# Minibinder variants against bacterial NADH:ubiquinone oxidoreductase subunit 5

The binder covers an exposed strand of bacterial NADH:ubiquinone oxidoreductase subunit 5 and parts of the neighbouring helices, a surface that mixes hydrophobic and charged side chains.

Target sequence: MTTQKDVNALSRAIIGYAIEVHKELGPGLLESIYEKCLAHLLIQNGYTVAGQQSVPLNFKGLDLTCELRLDLLVNELIIVELKTVDKILPIHEAQILSYLKLLKKPKGILINFNCLNIFKEGQQTFVTEYFRKLPIK

Starting minibinder, 90 residues: GEAFPPDLVDFDLEDNVIILYLDAEDYGPGVTQEVVISAAWKYVKKLIERVKKGEKVSKVIIYTSEPTKEVEEIADYLRNNGIEVEIVKQ

Here is the predicted structure of the unmutated complex.
Amino acid sequence: MTTQKDVNALSRAIIGYAIEVHKELGPGLLESIYEKCLAHLLIQNGYTVAGQQSVPLNFKGLDLTCELRLDLLVNELIIVELKTVDKILPIHEAQILSYLKLLKKPKGILINFNCLNIFKEGQQTFVTEYFRKLPIK
Amino acid sequence: GEAFPPDLVDFDLEDNVIILYLDAEDYGPGVTQEVVISAAWKYVKKLIERVKKGEKVSKVIIYTSEPTKEVEEIADYLRNNGIEVEIVKQ
């Protein structure tokens, strides 16, 4: 049974691999390059990664599922959204929260590769009720 | 797994809840509780500055394996600044 500690351990692993990608490539590349490299590194290390996965959305009968894509879904648990922006803004936070709610996932990581230090300034993590409902360990 | 500095915090933006992880074991070998407590103080002091400027925080949930005097002091600081605090022993 999935626990909060399991999700958090996965989250830390993902951030660690993002740090590794960032150290290797540095800032300044297209967002899609970081996405591909992070997904590649995760897959090489035994994680399941679904890239560019559709996010379910129905608006009063209008199916918009094909219009929304999340960047990465890791082990069917954690949504990872990659950015290459000057600063993470509230709209970026709102987007990942919306995806987490629509897919009913426990945790999301927003990673901005346009920084000097991913851990200190490039990453932010978010949880939902689906995380808080999990047993702690 | 690779060890790195404490990542302390998760945000539940829908409910305006902050989860604060004050347990060195969550961060792997080489991270001491002293380091975690020091980083936590830096974070909570900045958090209170943001709250005074209007950031909404309904509650802070502190996860720790041992609610030591140092953890209780952080909780009391938050409470004294108007934030509800729950300590969860993990």

The binder's first strand pairs with the target backbone at T125 and V127. Binder D10, D12 and E14 form salt bridges with target K107, R132 and K101, respectively, while the binder's N-terminal loop rests against target F119. All structures and binding effects here are computed, and confirming them would take experiments. Each round modifies the best design so far.

## Round 1: F to K at position 11, D to W at position 15

Binder F11 lies against target F126 and shares backbone hydrogen bonds with T125 and V127. Binder D15, in a loop, only grazes target R132.

The pair is predicted to improve binding and is carried forward. K11 keeps the backbone bond to target V127, W15 remains peripheral, and binder Y63 gains contact with target Q4. These contacts do not clearly explain the gain.

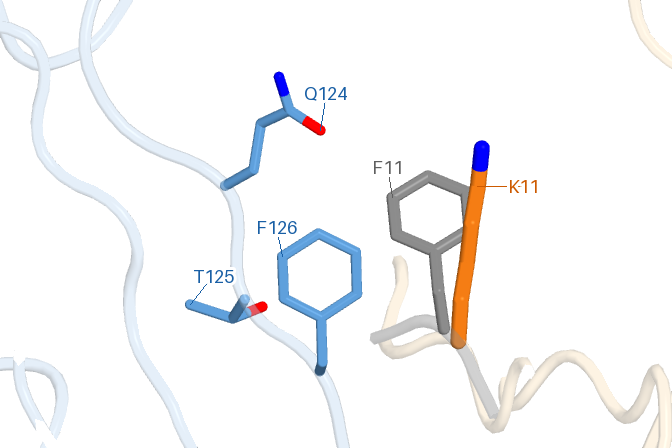
Binder F11 (old side chain, gray) replaced by K (new, orange), with target Q124, T125 and F126 in blue. These views use one predicted model apiece and draw its polar contacts as dashes; the description keeps to bonds found in a majority of the models.

## Round 2: I to W at position 61, Y to L at position 63

Both positions lie on the binder's third strand. I61 has no lasting target contact, whereas Y63 hydrogen-bonds to target Q4 and leans on Q4 and I136.

The variant underperforms badly in silico and is dropped. It cannot be placed reliably on the target. Leucine lacks tyrosine's hydrogen-bonding hydroxyl, and tryptophan may crowd its neighbours, so either could be responsible.

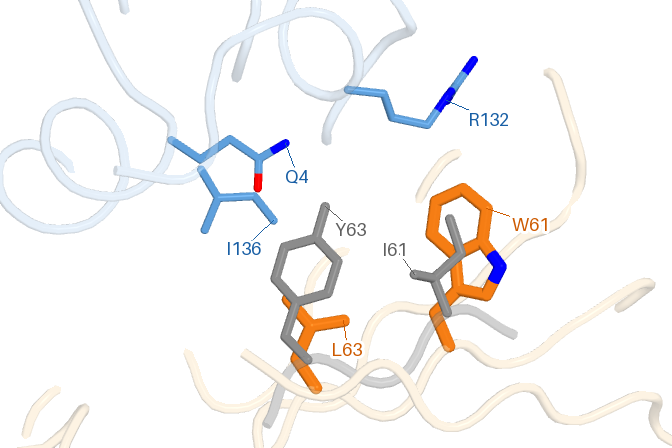
L replacing binder Y63 and W replacing I61, with target Q4, R132 and I136.

## Round 3: K to I at position 11, E to V at position 14

Binder K11 pairs with the backbone of target V127, and loop residue E14 forms a salt bridge with target K101.

These replacements are expected to hurt and are not kept. I11 adds a backbone bond to target T125 and touches Q124 and F126, while V14 meets target L97. The lost charge pair may outweigh the extra packing.

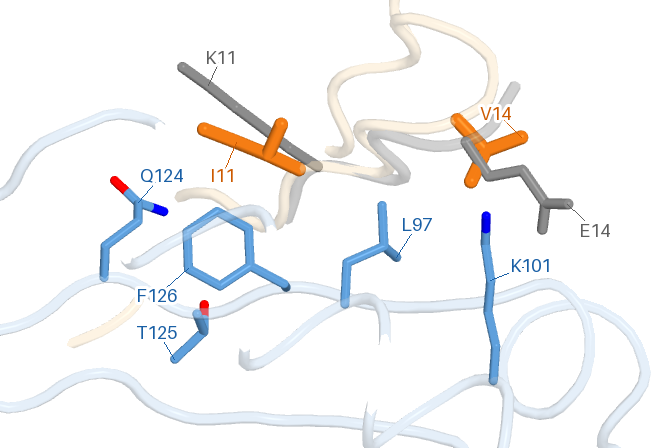
I replacing binder K11 and V replacing E14, with target L97, K101, Q124 and F126.

## Round 4: D to N at position 7, Y to I at position 21

Binder D7, in the N-terminal loop, rests on target F119. Y21, on the binder's second strand, hydrogen-bonds to target N8.

Binding is predicted to be severely impaired, and the variant is set aside. No dependable bound arrangement emerges. Isoleucine cannot supply tyrosine's hydrogen bond, a plausible cause, although this round does not separate the replacements.

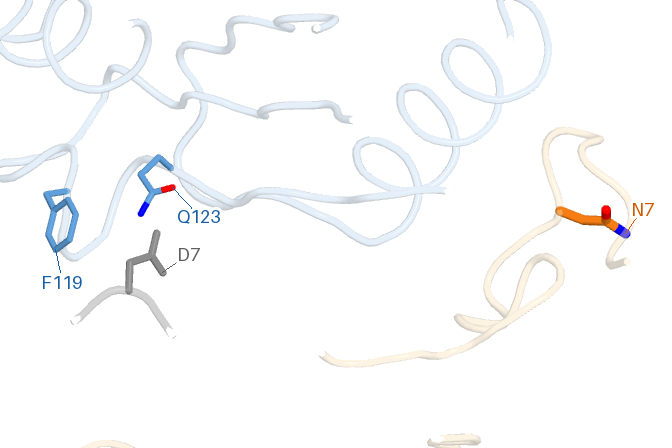
N replacing binder D7, overlaid on the earlier design's pose, with target F119 and Q123.

## Round 5: D to Q at position 12, Y to S at position 63

Binder D12, on the first strand, touches target V127 and pairs its charge with R132. Binder Y63 contacts target Q4 and I136.

This combination underperforms in silico and is discarded. Q12 retains target V127 but loses the salt bridge, and S63 makes no steady contact. Binder I19 and Y21 also lose target F131 and N8, respectively. New packing by binder K11 and Q90 apparently fails to compensate.

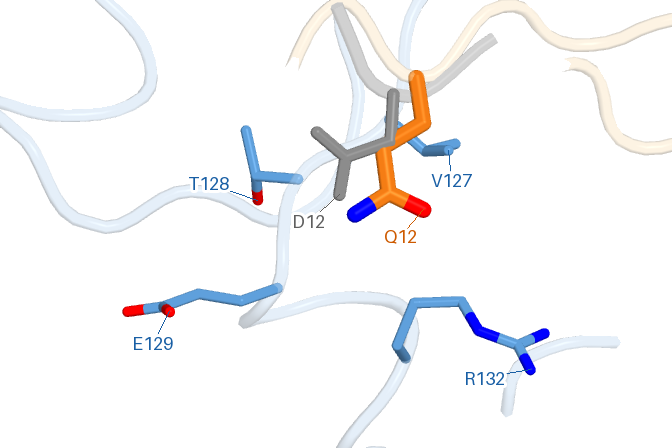
Q replacing binder D12, with target V127, T128, E129 and R132.

## Round 6: L to A at position 13, I to M at position 19

Binder L13, just past the first strand, sits against target F126. I19, on the binder's second strand, covers target F131 and R132.

The changes are expected to hurt greatly, so neither stays. The modelled complex becomes uncertain. Shortening leucine and exchanging branched isoleucine for flexible methionine may loosen the packing on both sides of the paired strands.

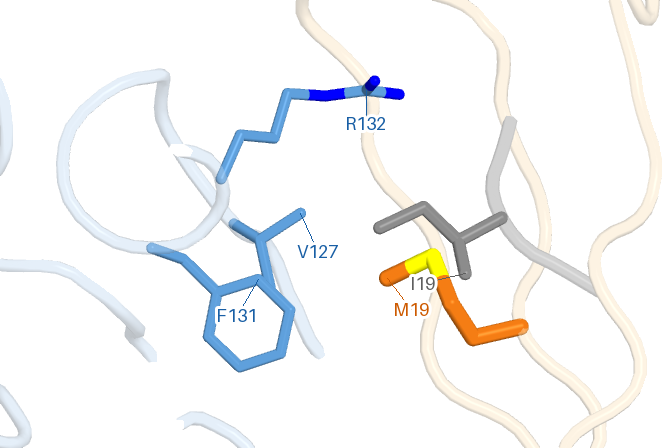
M replacing binder I19, with target V127, F131 and R132.

## Round 7: D to Y at position 10, D to W at position 12

Binder D10 and D12 flank target V127 and form salt bridges with K107 and R132. D10 also hydrogen-bonds to target T125.

In silico the variant underperforms by a wide margin, and both aspartates stay. There is no trustworthy pose to inspect, but two large aromatics remove both charge pairs and could obstruct strand pairing.

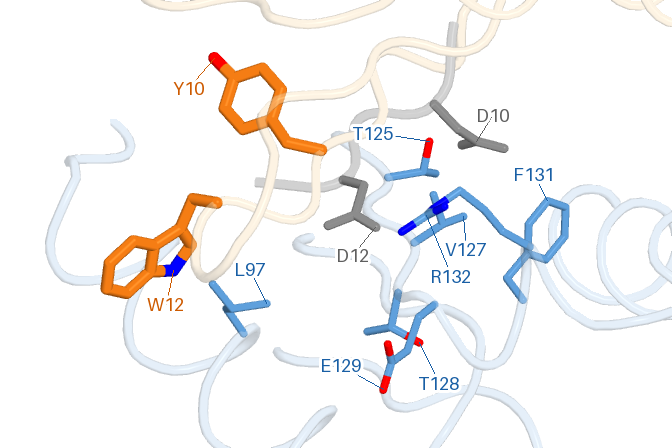
Y replacing binder D10 and W replacing D12, overlaid on the earlier design's pose, with target T125, V127, F131 and R132.

## Round 8: P to F at position 5, I to E at position 19

Binder loop residue P5 touches target F119, while binder I19 lies against target F131 and R132.

The pair is predicted to impair binding sharply and is rejected. The binder's placement is unresolved. Glutamate may be poorly suited beside the ring of target F131, even with R132 nearby, and losing proline could also reshape the loop.

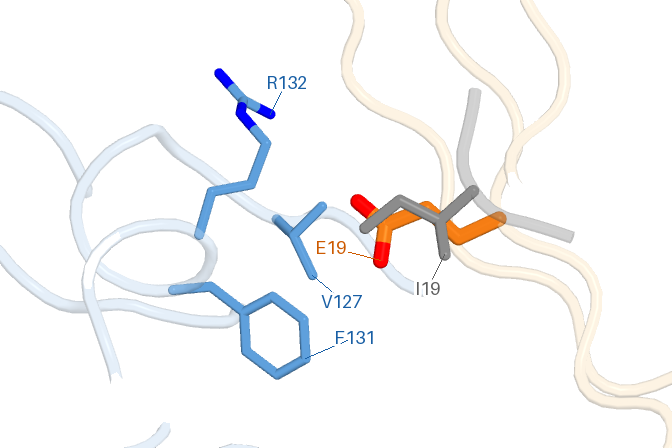
E replacing binder I19, with target V127, F131 and R132.

## Round 9: Y to F at position 63, N to K at position 81

Binder Y63 touches target I136 and hydrogen-bonds to Q4. N81, in the binder's second helix, has no persistent target contact.

The result underperforms in silico and is not retained. F63 keeps target I136 but loses Q4, K81 stays unengaged, and binder D26 loses its salt bridge to target K5. The missing hydroxyl is a likely contributor.

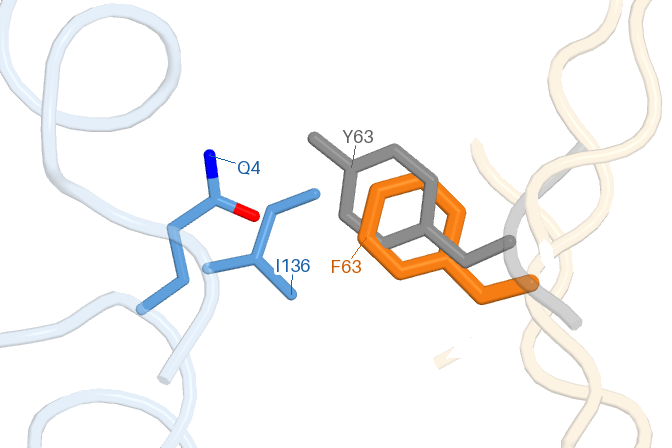
F replacing binder Y63, with target Q4 and I136.

## Round 10: D to Q at position 10, Q to Y at position 90

Binder D10 engages target K107, T125 and V127. The binder's last residue, Q90, just brushes target K5 and I136.

Predicted binding is about unchanged, and the best design so far stands. Q10 hydrogen-bonds to target N8 and K107, while Y90 rests on target I136 and makes a backbone hydrogen bond with K137. Binder D7 takes over the salt bridge to target K107 as loop contacts shift, so gains and losses may cancel.

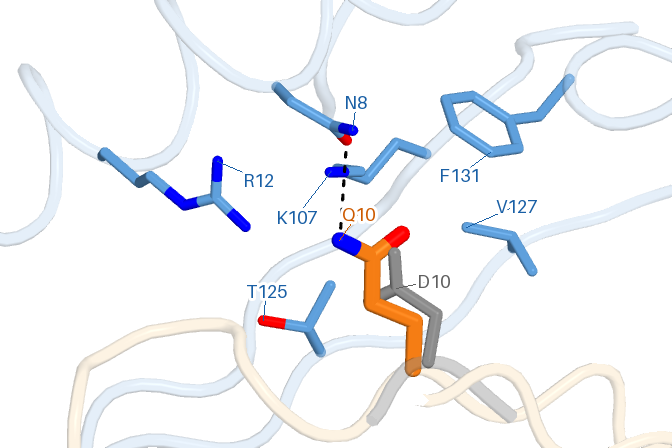
Q replacing binder D10, with target N8, K107, T125 and V127.

## Round 11: D to E at position 12, I to Y at position 19

Binder D12 contacts target V127 and R132, and binder I19 contacts target F131 and R132.

Enlarging both is expected to hurt, and the variant is dropped. E12 preserves the salt bridge and reaches target T128, while Y19 lies on target V127 and F131. Binder Y21 loses its bond to target N8, suggesting that the added bulk disturbs the fit.

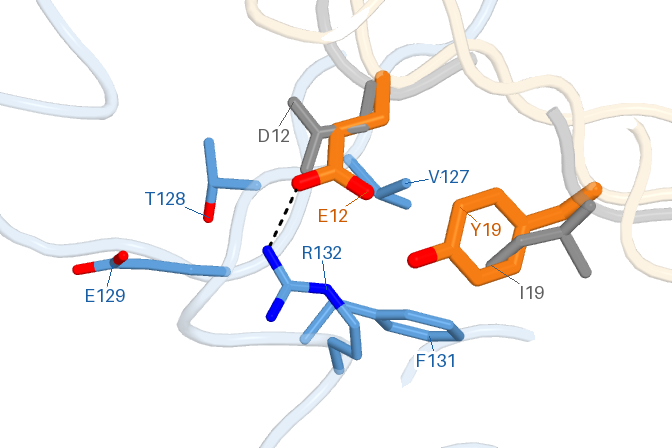
E replacing binder D12 and Y replacing I19, with target V127, T128, F131 and R132.

## Round 12: E to Q at position 2, K to F at position 11

Binder E2, in the N-terminal loop, scarcely reaches target K120. Binder K11 pairs with the backbone of target V127.

Together the replacements are predicted to impair binding, so both are left behind. Q2 grazes target I19, and F11 recovers its starting contacts with target T125 and F126. Binder E14 loses packing against target K101, but the contacts offer no firm explanation.

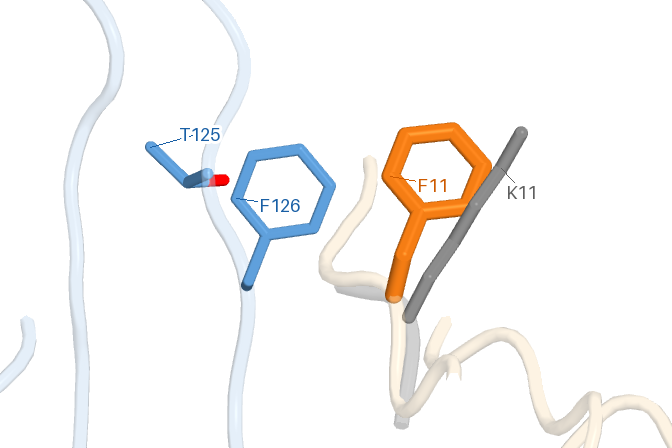
F replacing binder K11, with target T125 and F126.

## Round 13: L to R at position 13, V to W at position 88

Binder L13 leans on target F126. V88, on the binder's fourth strand, lightly touches target I136.

This variant greatly underperforms in silico and is discarded. No reliable complex is obtained. A charge at a hydrophobic contact, a bulky ring near the target's tail, or both could be the cause.

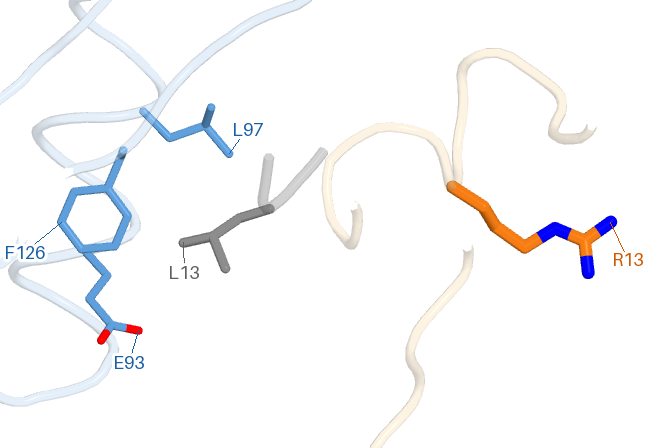
R replacing binder L13, overlaid on the earlier design's pose, with target E93, L97 and F126.

## Round 14: W to H at position 15, I to L at position 61

Binder W15 skims target R132, and binder I61 makes no sustained target contact.

The replacements are expected to help, and both enter the best design so far. H15 grazes target E129 and R132, L61 just reaches target R132, and binder D26 loses its salt bridge to target K5. Histidine may suit this charged rim better, but such faint contacts leave the gain largely unexplained.

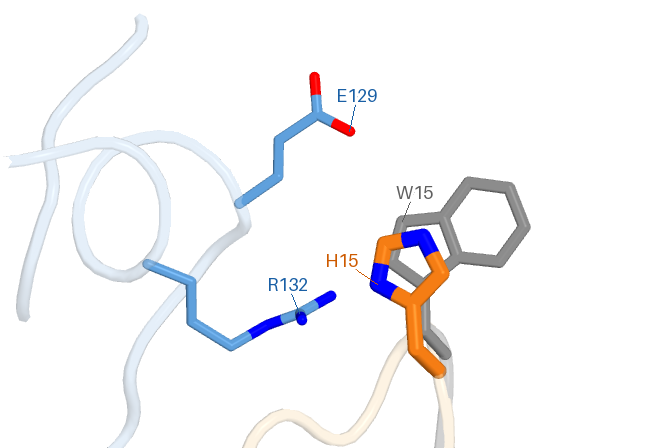
H replacing binder W15, with target E129 and R132.

## Round 15: K to H at position 11, V to L at position 88

Binder K11 bonds to target V127 through its backbone, while binder V88 is at the edge of contact with target I136.

The pair underperforms in silico and is not adopted. H11 keeps the backbone bond and L88 settles against target I136, so the contacts do not account for the decline.

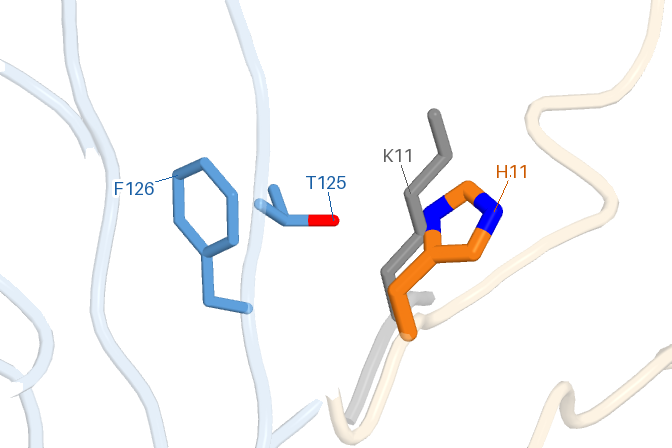
H replacing binder K11, with target T125 and F126.

## Round 16: D to T at position 10, Y to R at position 27

Binder D10 forms a salt bridge with target K107 and contacts T125 and V127. Binder loop residue Y27 has no regular partner on the target.

Impaired binding is predicted, and neither replacement is kept. T10 hydrogen-bonds to target T125 but no longer engages K107, and R27 finds no steady partner. Binder D26 regains target K5, while binder I19 and Y63 lose some packing. Losing the K107 contact probably contributes.

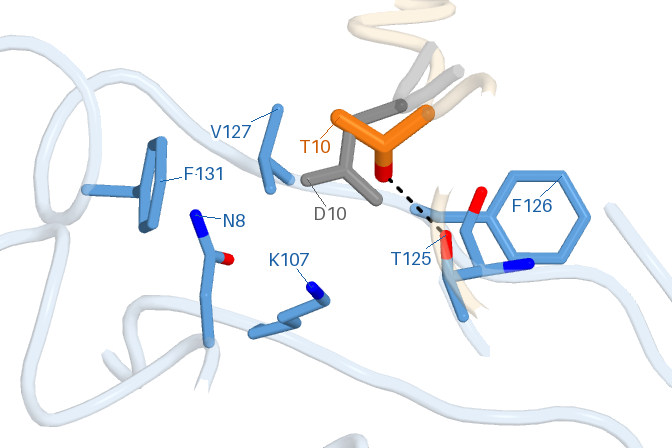
T replacing binder D10, with target K107, T125 and V127.

## Round 17: P to L at position 5, D to N at position 7

Both residues belong to the binder's N-terminal loop and rest against target F119.

The variant strongly outperforms the best design so far in silico and takes its place. L5 makes a backbone hydrogen bond with target Q123. N7 hydrogen-bonds to target S11, K107 and T125, with backbone bonds involving R12 and Q123. Binder P6 gains target R12 and I15, and binder Y27 meets target R12, though a few contacts elsewhere lapse.

The loop appears to resettle into a richer polar network, to which either replacement may contribute. N7's fit here suggests that losing Y21 was the larger problem in round 4, although the backgrounds differ.

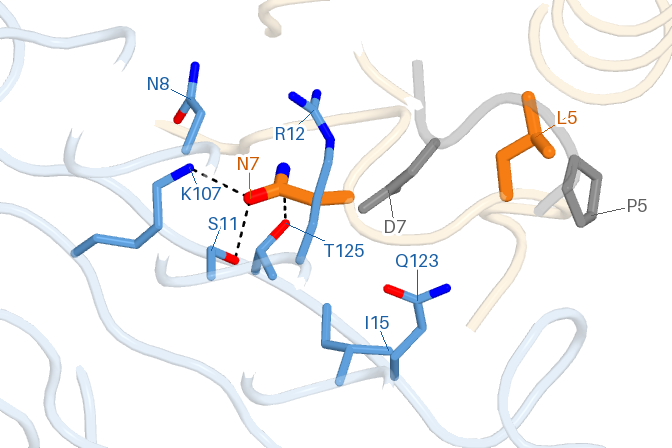
N replacing binder D7 and L replacing P5, with target S11, R12, K107, Q123 and T125.

## Round 18: A to G at position 3, L to P at position 13

Binder loop residues A3 and L13 touch target Q123 and F126, respectively.

This pair is expected to hurt severely and is rejected. G3 loses steady contact, while P13 lies against target L97 and F126. Binder D12 and H15 gain contacts, but L5 loses target Q123, and P6 loses target I15 and its bond to R12. Flexible glycine may loosen the N-terminal loop, or proline may strain the strand's end.

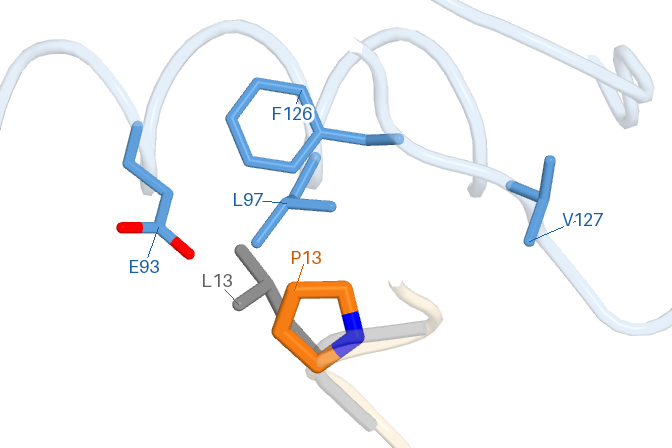
P replacing binder L13, with target E93, L97, F126 and V127.

## Round 19: D to L at position 12, L to R at position 13

Binder D12 pairs its charge with target R132, and binder L13 sits on target F126.

The changes are predicted to impair binding and are not kept. L12 touches target V127, T128 and R132. R13 forms a salt bridge with target E93 while lying along L97 and F126, and binder K11 bonds to target Q124. Arginine can thus be accommodated, but the new contacts may not repay the lost D12 salt bridge.

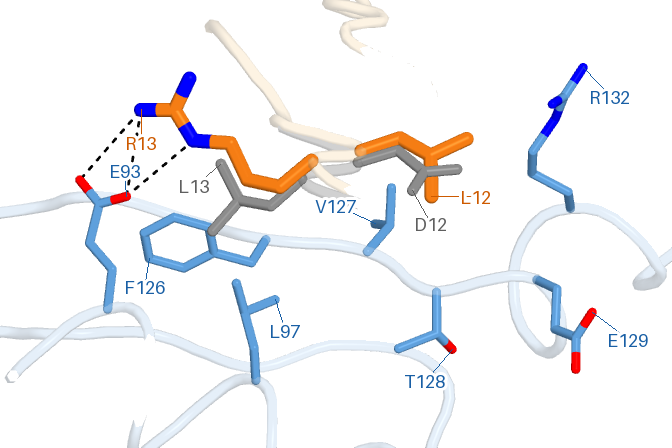
R replacing binder L13 and L replacing D12, with target E93, L97, F126 and R132.

## The best design overall

The round 17 design ranks highest and far outperforms the start in silico. It carries P to L at position 5, D to N at position 7, F to K at position 11, D to H at position 15 and I to L at position 61.

Final sequence: GEAFLPNLVDKDLEHNVIILYLDAEDYGPGVTQEVVISAAWKYVKKLIERVKKGEKVSKVLIYTSEPTKEVEEIADYLRNNGIEVEIVKQ

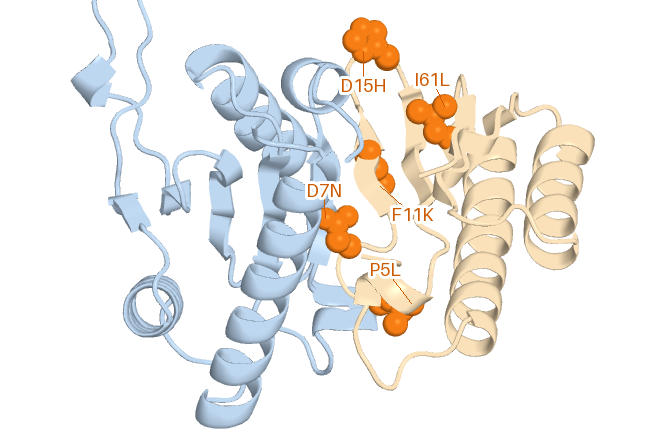
The whole final complex, with the target pale blue, the binder pale orange and side chains that differ from the start as orange spheres.

## What this target wants from a binder

The predictions favor a binder strand, positions 9 to 12, paired with target T125 and V127, and acidic residues at binder positions 10, 12 and 14 facing target K107, R132 and K101. Glutamine at position 10 appears tolerable when target K107 stays engaged. Designs with lysine at position 11 rank above those with F, I or H. In the N-terminal loop, the favored combination is L5 with N7, whose amide joins a polar network around target S11, K107 and T125.

Around this core, the predictions favor medium-sized aliphatic residues at binder positions 13 and 19, against target F126 and F131, and tyrosines at 21 and 63, hydrogen-bonding to target N8 and Q4. Binder H15 and L61 are favored together at the rim.

They disfavor removing the salt bridges, crowding positions 10 and 12 with aromatics, and shrinking or charging the hydrophobic contacts. Extra packing alone is a poor guide to predicted binding. Because every round changes two residues, each single-position preference remains an inference.